User: The target is a MarR family transcriptional regulator from an unclassified Streptococcus.

Target sequence: MQGPFERFRLFVNLLESRARSLAKDYAVENLAGPQGVSLLYLINHQKEESYIRDIERRLKVSKSVASGLIKRMEKNGYVTIVPSQKDKRYKQVLLTDLGKTEGQRFSIFVDAIHDQLFEGISKSDIRTALHVLDRLQKNLEKGDQDV

Starting nanobody, numbered sequentially along the chain: QVQLVESGGGLVQAGGSLRLSCAASGNIPRYYLLGWYRQTPGSQRELVATIVLRKNRPAGNTNYVDSVKGRFTISGDNAKNTVYLQMSSLKPEDTAVYYCNLEEVPPKKGRFTDYWGQGTQVTVSS

Reply: All structures and binding changes here come from computational predictions, with nothing measured in the lab.

User: The first step is p.Gly110Arg, at a position in the nanobody's CDR3 with no stable target contact. What happens?

Reply: The variant is a poorer predicted binder, so the starting design remains the reference. Arg110 finds no lasting partner, and the binder's Pro107 loses its packing against target Tyr26. Replacing a flexible glycine may disturb the loop.

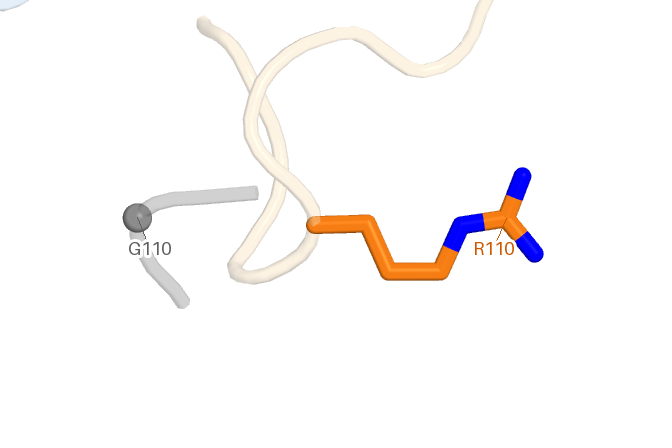
The p.Gly110Arg site, with the old side chain gray, the new one orange and no target residue (blue in these close-ups) near enough to draw. Throughout, dashed lines are the polar contacts of just the one model drawn; the discussion ignores those that don't recur across predictions.

User: In CDR2, Arg57 forms a salt bridge with target Asp115. What does p.Arg57Lys do?

Reply: Predicted binding is essentially unchanged, and the substitution is not kept. Lysine makes the same salt bridge, suggesting that either positive side chain serves here.

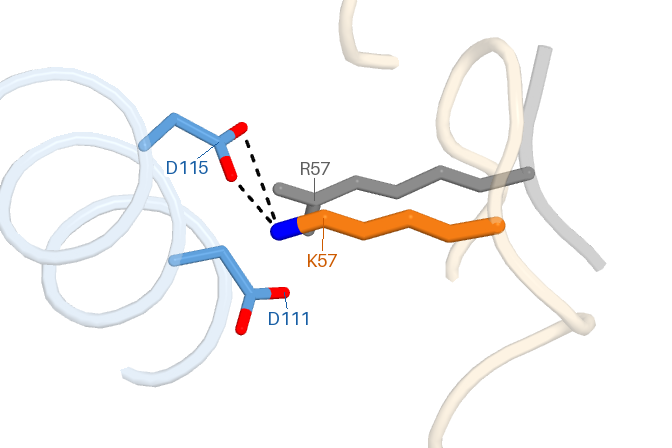
The p.Arg57Lys site with target Asp111 and Asp115.

User: What about p.Tyr32Phe, p.Ile51Val and p.Glu103Tyr together? Tyr32 in CDR1 grazes target Ile108, Ile51 in CDR2 grazes target Gln104, and Glu103 in CDR3 pairs with target Arg105.

Reply: That combination is a far poorer predicted binder, with no reliable placement on the target. Removing the charge opposite Arg105 may contribute, but the effects cannot be separated.

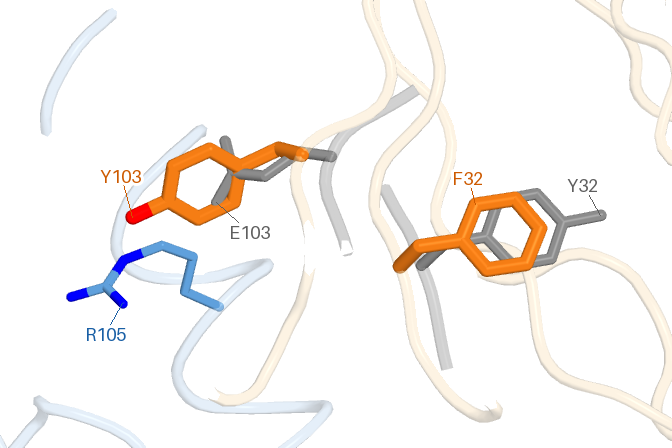
Substitutions p.Glu103Tyr and p.Tyr32Phe with target Arg105.

User: Next come p.Tyr31Leu, p.Thr50Asn and p.Pro106Phe. Tyr31 in CDR1 packs against target Ile108 and Ala112 and hydrogen-bonds to Asp115. Thr50 in CDR2 hydrogen-bonds to target Gln104, and Pro106 in CDR3 rests on target Tyr26.

Reply: These give a much poorer predicted binder, whose position on the target is uncertain. Each alters an existing contact, so this step alone cannot assign blame.

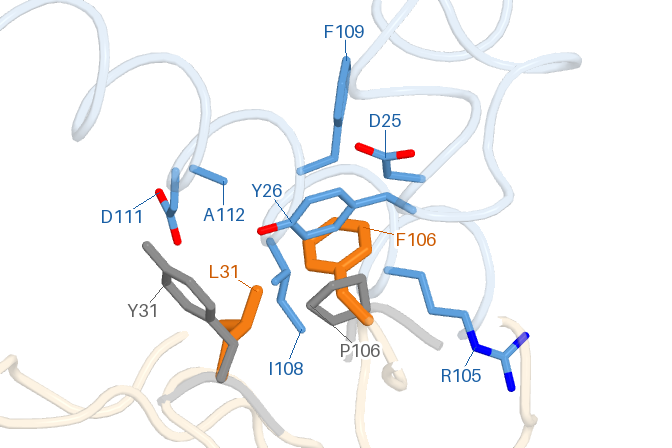
Substitutions p.Tyr31Leu and p.Pro106Phe, overlaid on the reference pose, with target residues including Tyr26, Ile108 and Ala112.

User: And p.Tyr31Leu alone, changing the residue that touches target Ile108, Ala112 and Asp115?

Reply: It too is a far poorer predicted binder, again without a dependable pose, so this substitution could account for the previous result. Leucine is hydrophobic but lacks the flat ring and the hydroxyl that probably let tyrosine cover this helix surface while reaching Asp115.

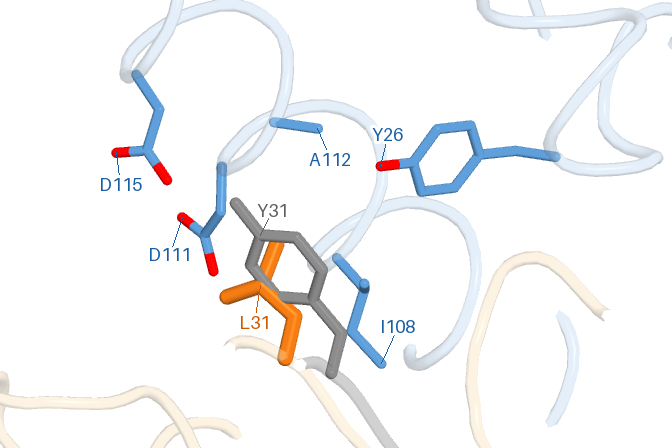
The p.Tyr31Leu site with target Tyr26, Ile108, Asp111, Ala112 and Asp115.

User: How does p.Pro106Gln fare, given that the proline lies against target Tyr26?

Reply: It is about as good a predicted binder as the reference, which stays. Gln106 only brushes target Asp25. The binder's Tyr31 gains packing on target Asp111, while its Arg54 and Val105 lose packing on target Asp111 and Ile108, respectively. The proline's contact appears dispensable.

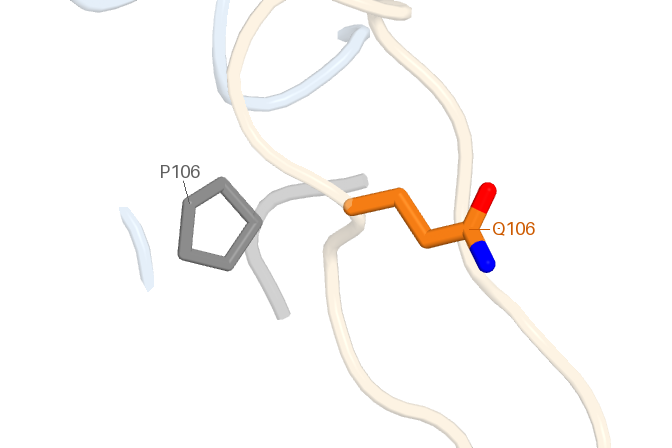
The p.Pro106Gln site, with the old binder overlaid on the new pose and no target residue in range.

User: Now take p.Leu33Ile, p.Gly110Arg and p.Phe112Trp. Leu33 in CDR1 packs against target Gln104. In CDR3, Gly110 has no stable contact and Phe112 touches target Ala27.

Reply: The result is a better predicted binder and becomes the reference. Ile33 touches both Gln104 and Ile108 of the target, and Trp112 lies against target Arg105, a favorable type of partner for an aromatic ring. Arg110 now meets the target through a hydrogen bond to the Lys24 backbone, packing on Ala27 and a salt bridge to Glu29. Framework Asn61 adds a hydrogen bond to target Ser107.

Since p.Gly110Arg alone was unfavorable, its companions may help position it, though no single substitution can take the credit.

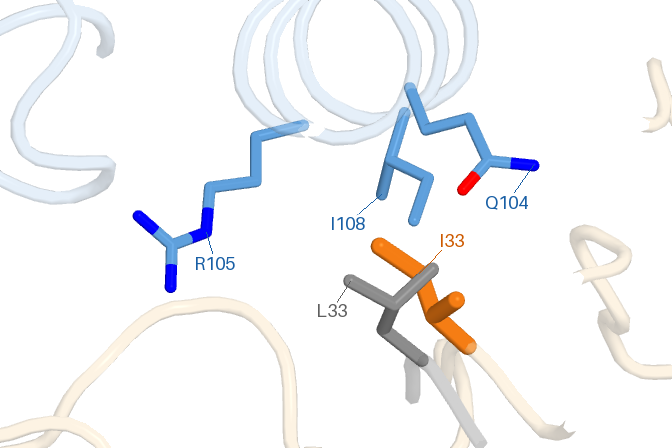
The p.Leu33Ile site with target Gln104, Arg105 and Ile108.

User: What follows from p.Tyr31Ser, p.Thr50Tyr and p.Arg54Pro? Tyr31 still contacts target Ile108, Ala112 and Asp115. Thr50 hydrogen-bonds to target Gln104 through backbone and side chain, and Arg54 in CDR2 packs and pairs with target Asp111.

Reply: A far poorer predicted binder emerges, with no trustworthy pose, and it is dropped. Losing a ring, crowding Gln104 and removing a positive charge are all plausible causes.

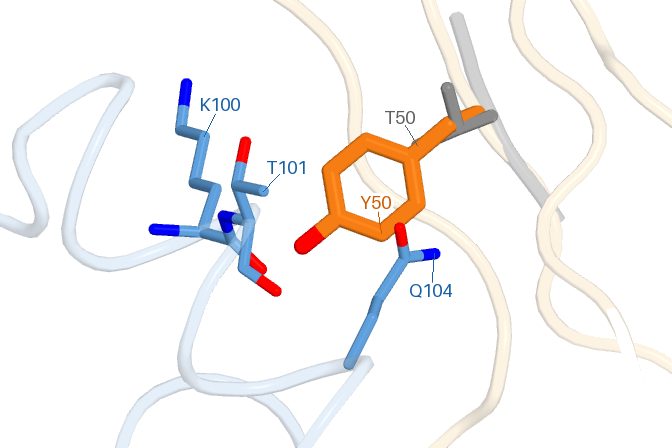
The p.Thr50Tyr site, overlaid on the reference pose, with target Lys100, Thr101 and Gln104.

User: Consider p.Tyr32Arg, p.Thr50Pro and p.Glu103His. The old residues respectively skim target Ile108, hydrogen-bond to target Gln104 and form a salt bridge with target Arg105.

Reply: This variant is also a much poorer predicted binder and cannot be placed with confidence. Proline has neither a hydroxyl nor a backbone NH to offer Gln104 and may distort the binder's strand, but the other substitutions could matter as much.

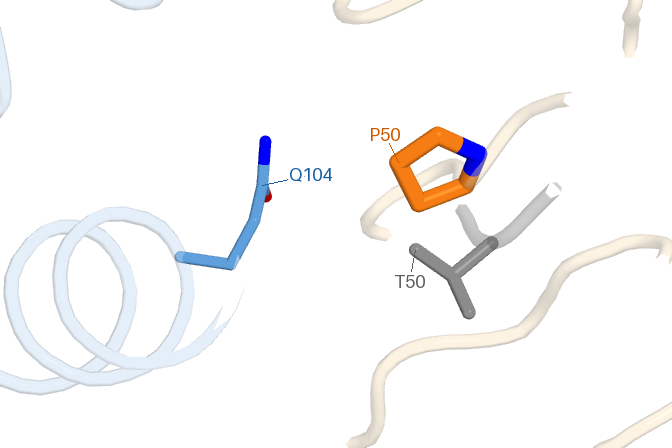
The p.Thr50Pro site with target Gln104.

User: What of p.Ile51Tyr, p.Pro106Gly and p.Trp112Leu? Ile51 lightly touches target Gln104, Pro106 sits on target Tyr26, and Trp112 lies against target Arg105.

Reply: Together they make a far poorer predicted binder. Tyr51 and Gly106 only graze the same partners, and Leu112 has no stable contact. CDR3 rearranges: its Pro107 and Lys108 meet target Asp25, and Lys108 also meets Ala27, but Arg110 loses its hold on target Lys24, Ala27 and Glu29. A smaller residue at 112 and a flexible glycine may leave the loop less well supported.

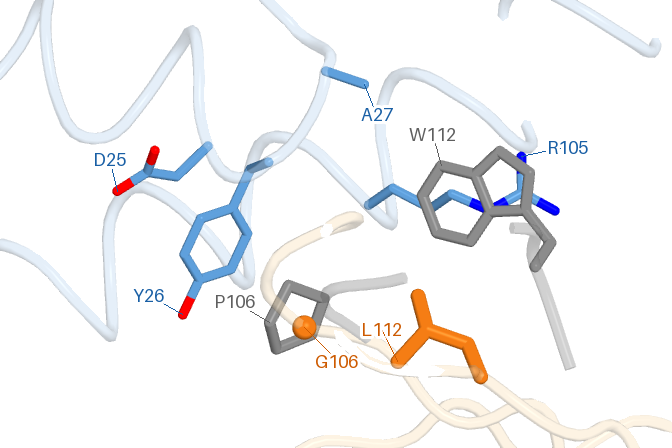
Substitutions p.Pro106Gly and p.Trp112Leu with target Asp25, Tyr26, Ala27 and Arg105.

User: What does p.Tyr31Ser do by itself, at the position contacting target Ile108, Ala112 and Asp115?

Reply: It yields a poorer predicted binder. Ser31 just brushes Ile108, the binder's Asn61 loses its bond to target Ser107, and its Arg110 stops packing on target Ala27. A hydroxyl apparently is not enough without the ring's reach and surface. The drop is smaller than when p.Thr50Tyr and p.Arg54Pro accompany it, so at least one of those probably adds harm.

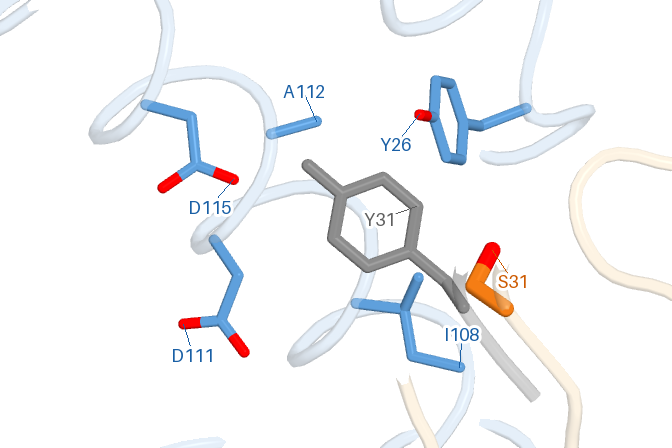
The p.Tyr31Ser site with target Tyr26, Ile108, Asp111, Ala112 and Asp115.

User: Next are p.Arg30Asn, p.Tyr31Trp and p.Glu103Tyr. In the reference, Arg30 in CDR1 pairs with target Asp115, Tyr31 hydrogen-bonds to it while covering Ile108 and Ala112, and Glu103 pairs with target Arg105.

Reply: This is a much poorer predicted binder. Asn30 has no lasting contact, Trp31 packs against target Ile108, Asp111 and Asp115 without the hydrogen bond, and Tyr103 merely packs on Arg105. The binder's Arg110 and Trp112 gain contacts, but its Thr50 loses the backbone bond to target Gln104, and its Val105 and Pro106 lose packing. The new packing seems not to compensate for the lost polar interactions.

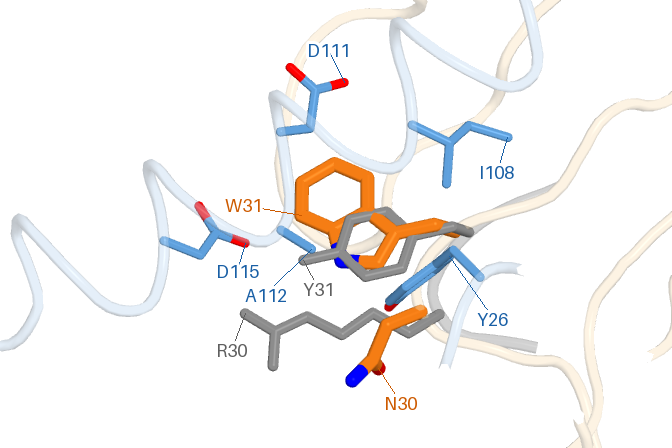
Substitutions p.Tyr31Trp and p.Arg30Asn with target Tyr26, Ile108, Asp111, Ala112 and Asp115.

User: How about p.Ile33Trp, p.Arg54Ala and p.Arg110Tyr? Ile33 touches target Gln104 and Ile108, Arg54 pairs with target Asp111, and Arg110 contacts target Lys24, Ala27 and Glu29.

Reply: The variant comes out as a far poorer predicted binder, lacking a credible pose. Tryptophan may be too large against the helix, and the arginines' salt bridges are no longer possible. Their individual costs are unknown.

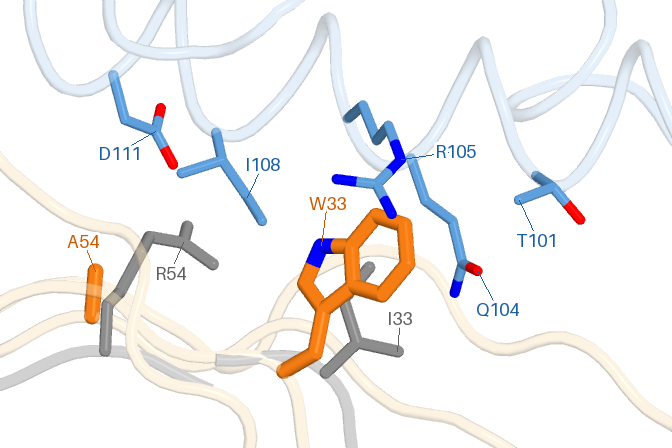
Substitutions p.Ile33Trp and p.Arg54Ala with target residues including Gln104, Ile108 and Asp111.

User: And p.Ile33Gln, p.Ile51Phe and p.Pro107Asp? Ile33 packs against target Gln104 and Ile108, Ile51 skims target Gln104, and Pro107 in CDR3 rests on target Tyr26.

Reply: They produce a much poorer predicted binder with no settled placement, so the reference stands. Polar groups may suit the surfaces of Ile108 and Tyr26 badly, although the larger residue at binder position 51 could also be responsible.

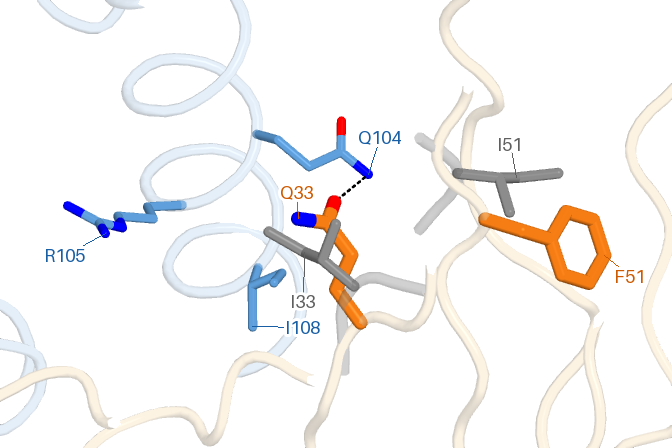
Substitutions p.Ile33Gln and p.Ile51Phe with target Gln104, Arg105 and Ile108.

User: The binder's Pro29, in CDR1, has no stable target contact. What does p.Pro29Phe do?

Reply: It makes a better predicted binder, which becomes the reference. Phe29 has no stable contact either, so direct interactions do not explain the gain. The binder's Tyr31 adds packing on target Tyr26 and Asp111, and framework Leu47 reaches target Asp97. In CDR3, Val105 leaves target Ile108, while Pro106 and Pro107 leave target Tyr26. Replacing the proline may let CDR1 settle differently.

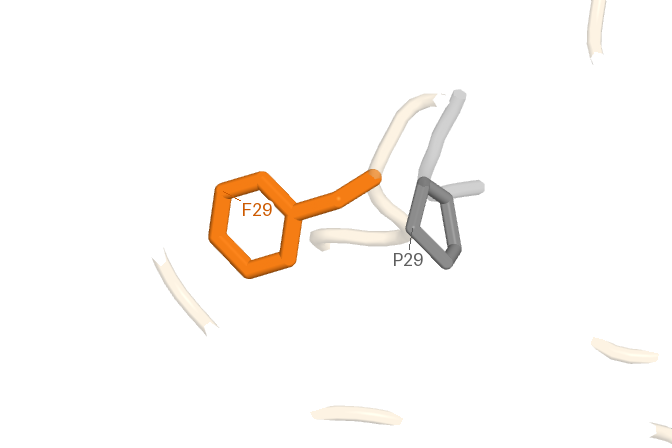
The p.Pro29Phe site, with no target residue close enough to draw.

User: What about p.Arg30Lys, where the arginine forms a salt bridge with target Asp115?

Reply: It is neither a better nor a poorer predicted binder to any clear degree, so arginine stays. Lys30 keeps the salt bridge, and the two positive side chains look interchangeable, as at binder position 57.

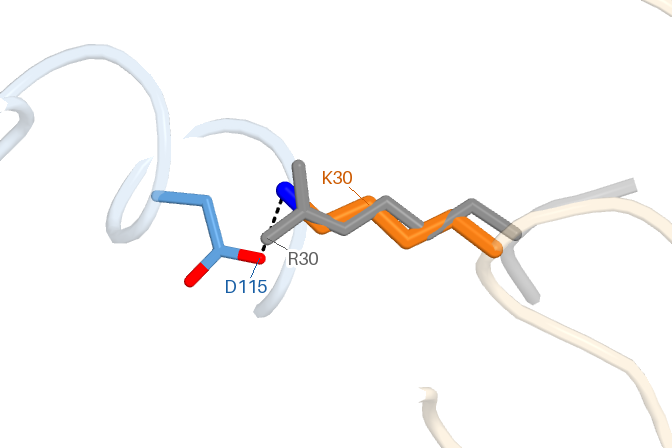
The p.Arg30Lys site with target Asp115.

User: Now take p.Glu103Gln, p.Val105Pro and p.Pro106Asn, all in CDR3. Glu103 pairs with target Arg105, Val105 packs against target Tyr26, and Pro106 no longer has a stable contact.

Reply: The combination is a better predicted binder and is carried forward. Gln103 hydrogen-bonds to target Arg105, Pro105 keeps the Tyr26 contact, and Asn106 brushes target Asp25. The binder's Phe29 now reaches target Tyr26, its Pro107 packs on target Asp25, and its Asn61 adds a hydrogen bond to target Gln104. The binder's Arg30 and Leu47 lose their contacts with target Asp115 and Asp97, respectively.

Shifting the proline may reshape the loop favorably, though no substitution is isolated. A negative charge at binder position 103 is evidently not required in this setting.

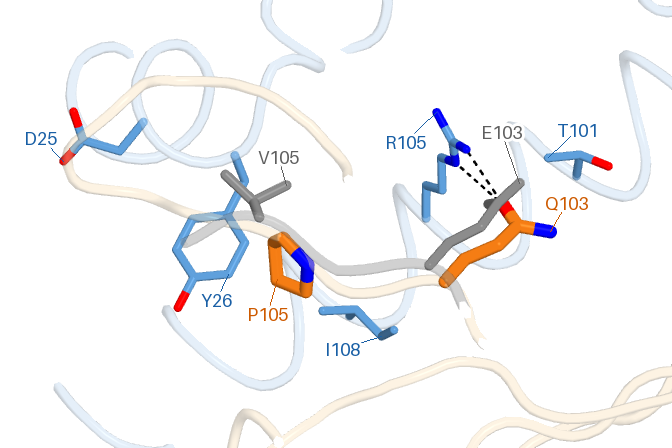
Substitutions p.Glu103Gln and p.Val105Pro with target residues including Asp25, Tyr26 and Arg105.

User: Which design is best overall, and what does this target want from a binder?

Reply: The design from that last step is best, a far better predicted binder than the start, with a confidently modelled interface. It carries p.Pro29Phe, p.Leu33Ile, p.Glu103Gln, p.Val105Pro, p.Pro106Asn, p.Gly110Arg and p.Phe112Trp.

Final sequence: QVQLVESGGGLVQAGGSLRLSCAASGNIFRYYILGWYRQTPGSQRELVATIVLRKNRPAGNTNYVDSVKGRFTISGDNAKNTVYLQMSSLKPEDTAVYYCNLQEPNPKKRRWTDYWGQGTQVTVSS

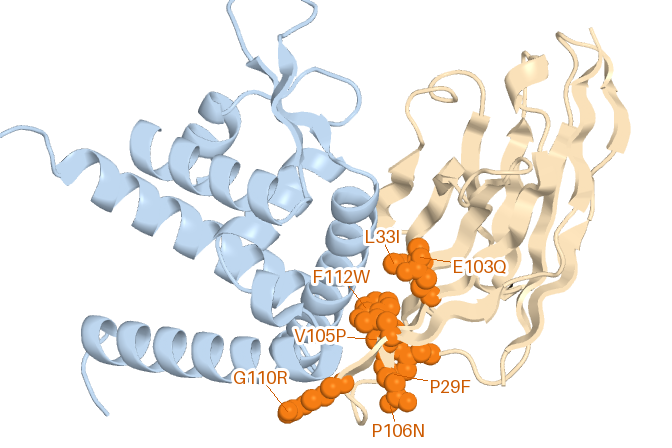
The final complex, with the target pale blue, the binder pale orange and side chains that differ from the start as orange spheres.

The predictions favor a binder that covers the target helix running through Gln104, Ile108 and Asp115. The clearest preference is for tyrosine at binder position 31, with its ring against that helix and target Tyr26 and a hydrogen bond to Asp115. The binder's Ile33 and Val52 supply compact hydrophobic packing on target Gln104 and Ile108. Its Thr50 and framework residues Asn61 to Tyr64 provide hydrogen bonds around target Gln46, Lys100, Gln104 and Ser107.

The target's acidic Asp111 and Asp115 suit positive side chains at binder positions 54 and 57, with lysine tolerated at 57. Target Arg105 is met by the binder's polar Gln103, aromatic Trp112 and acidic Asp114. The binder's Phe29, Pro105 and Pro107 pack around target Tyr26, while its Arg110 pairs with target Asp25, a role that depends on the surrounding design.

The predictions argue most directly against leucine or serine at binder position 31, and against adding Arg110 alone to the starting design. Replacing the binder's Thr50 or Arg54, or putting bulky or polar residues at 33, also looks risky, though that evidence comes only from combined substitutions.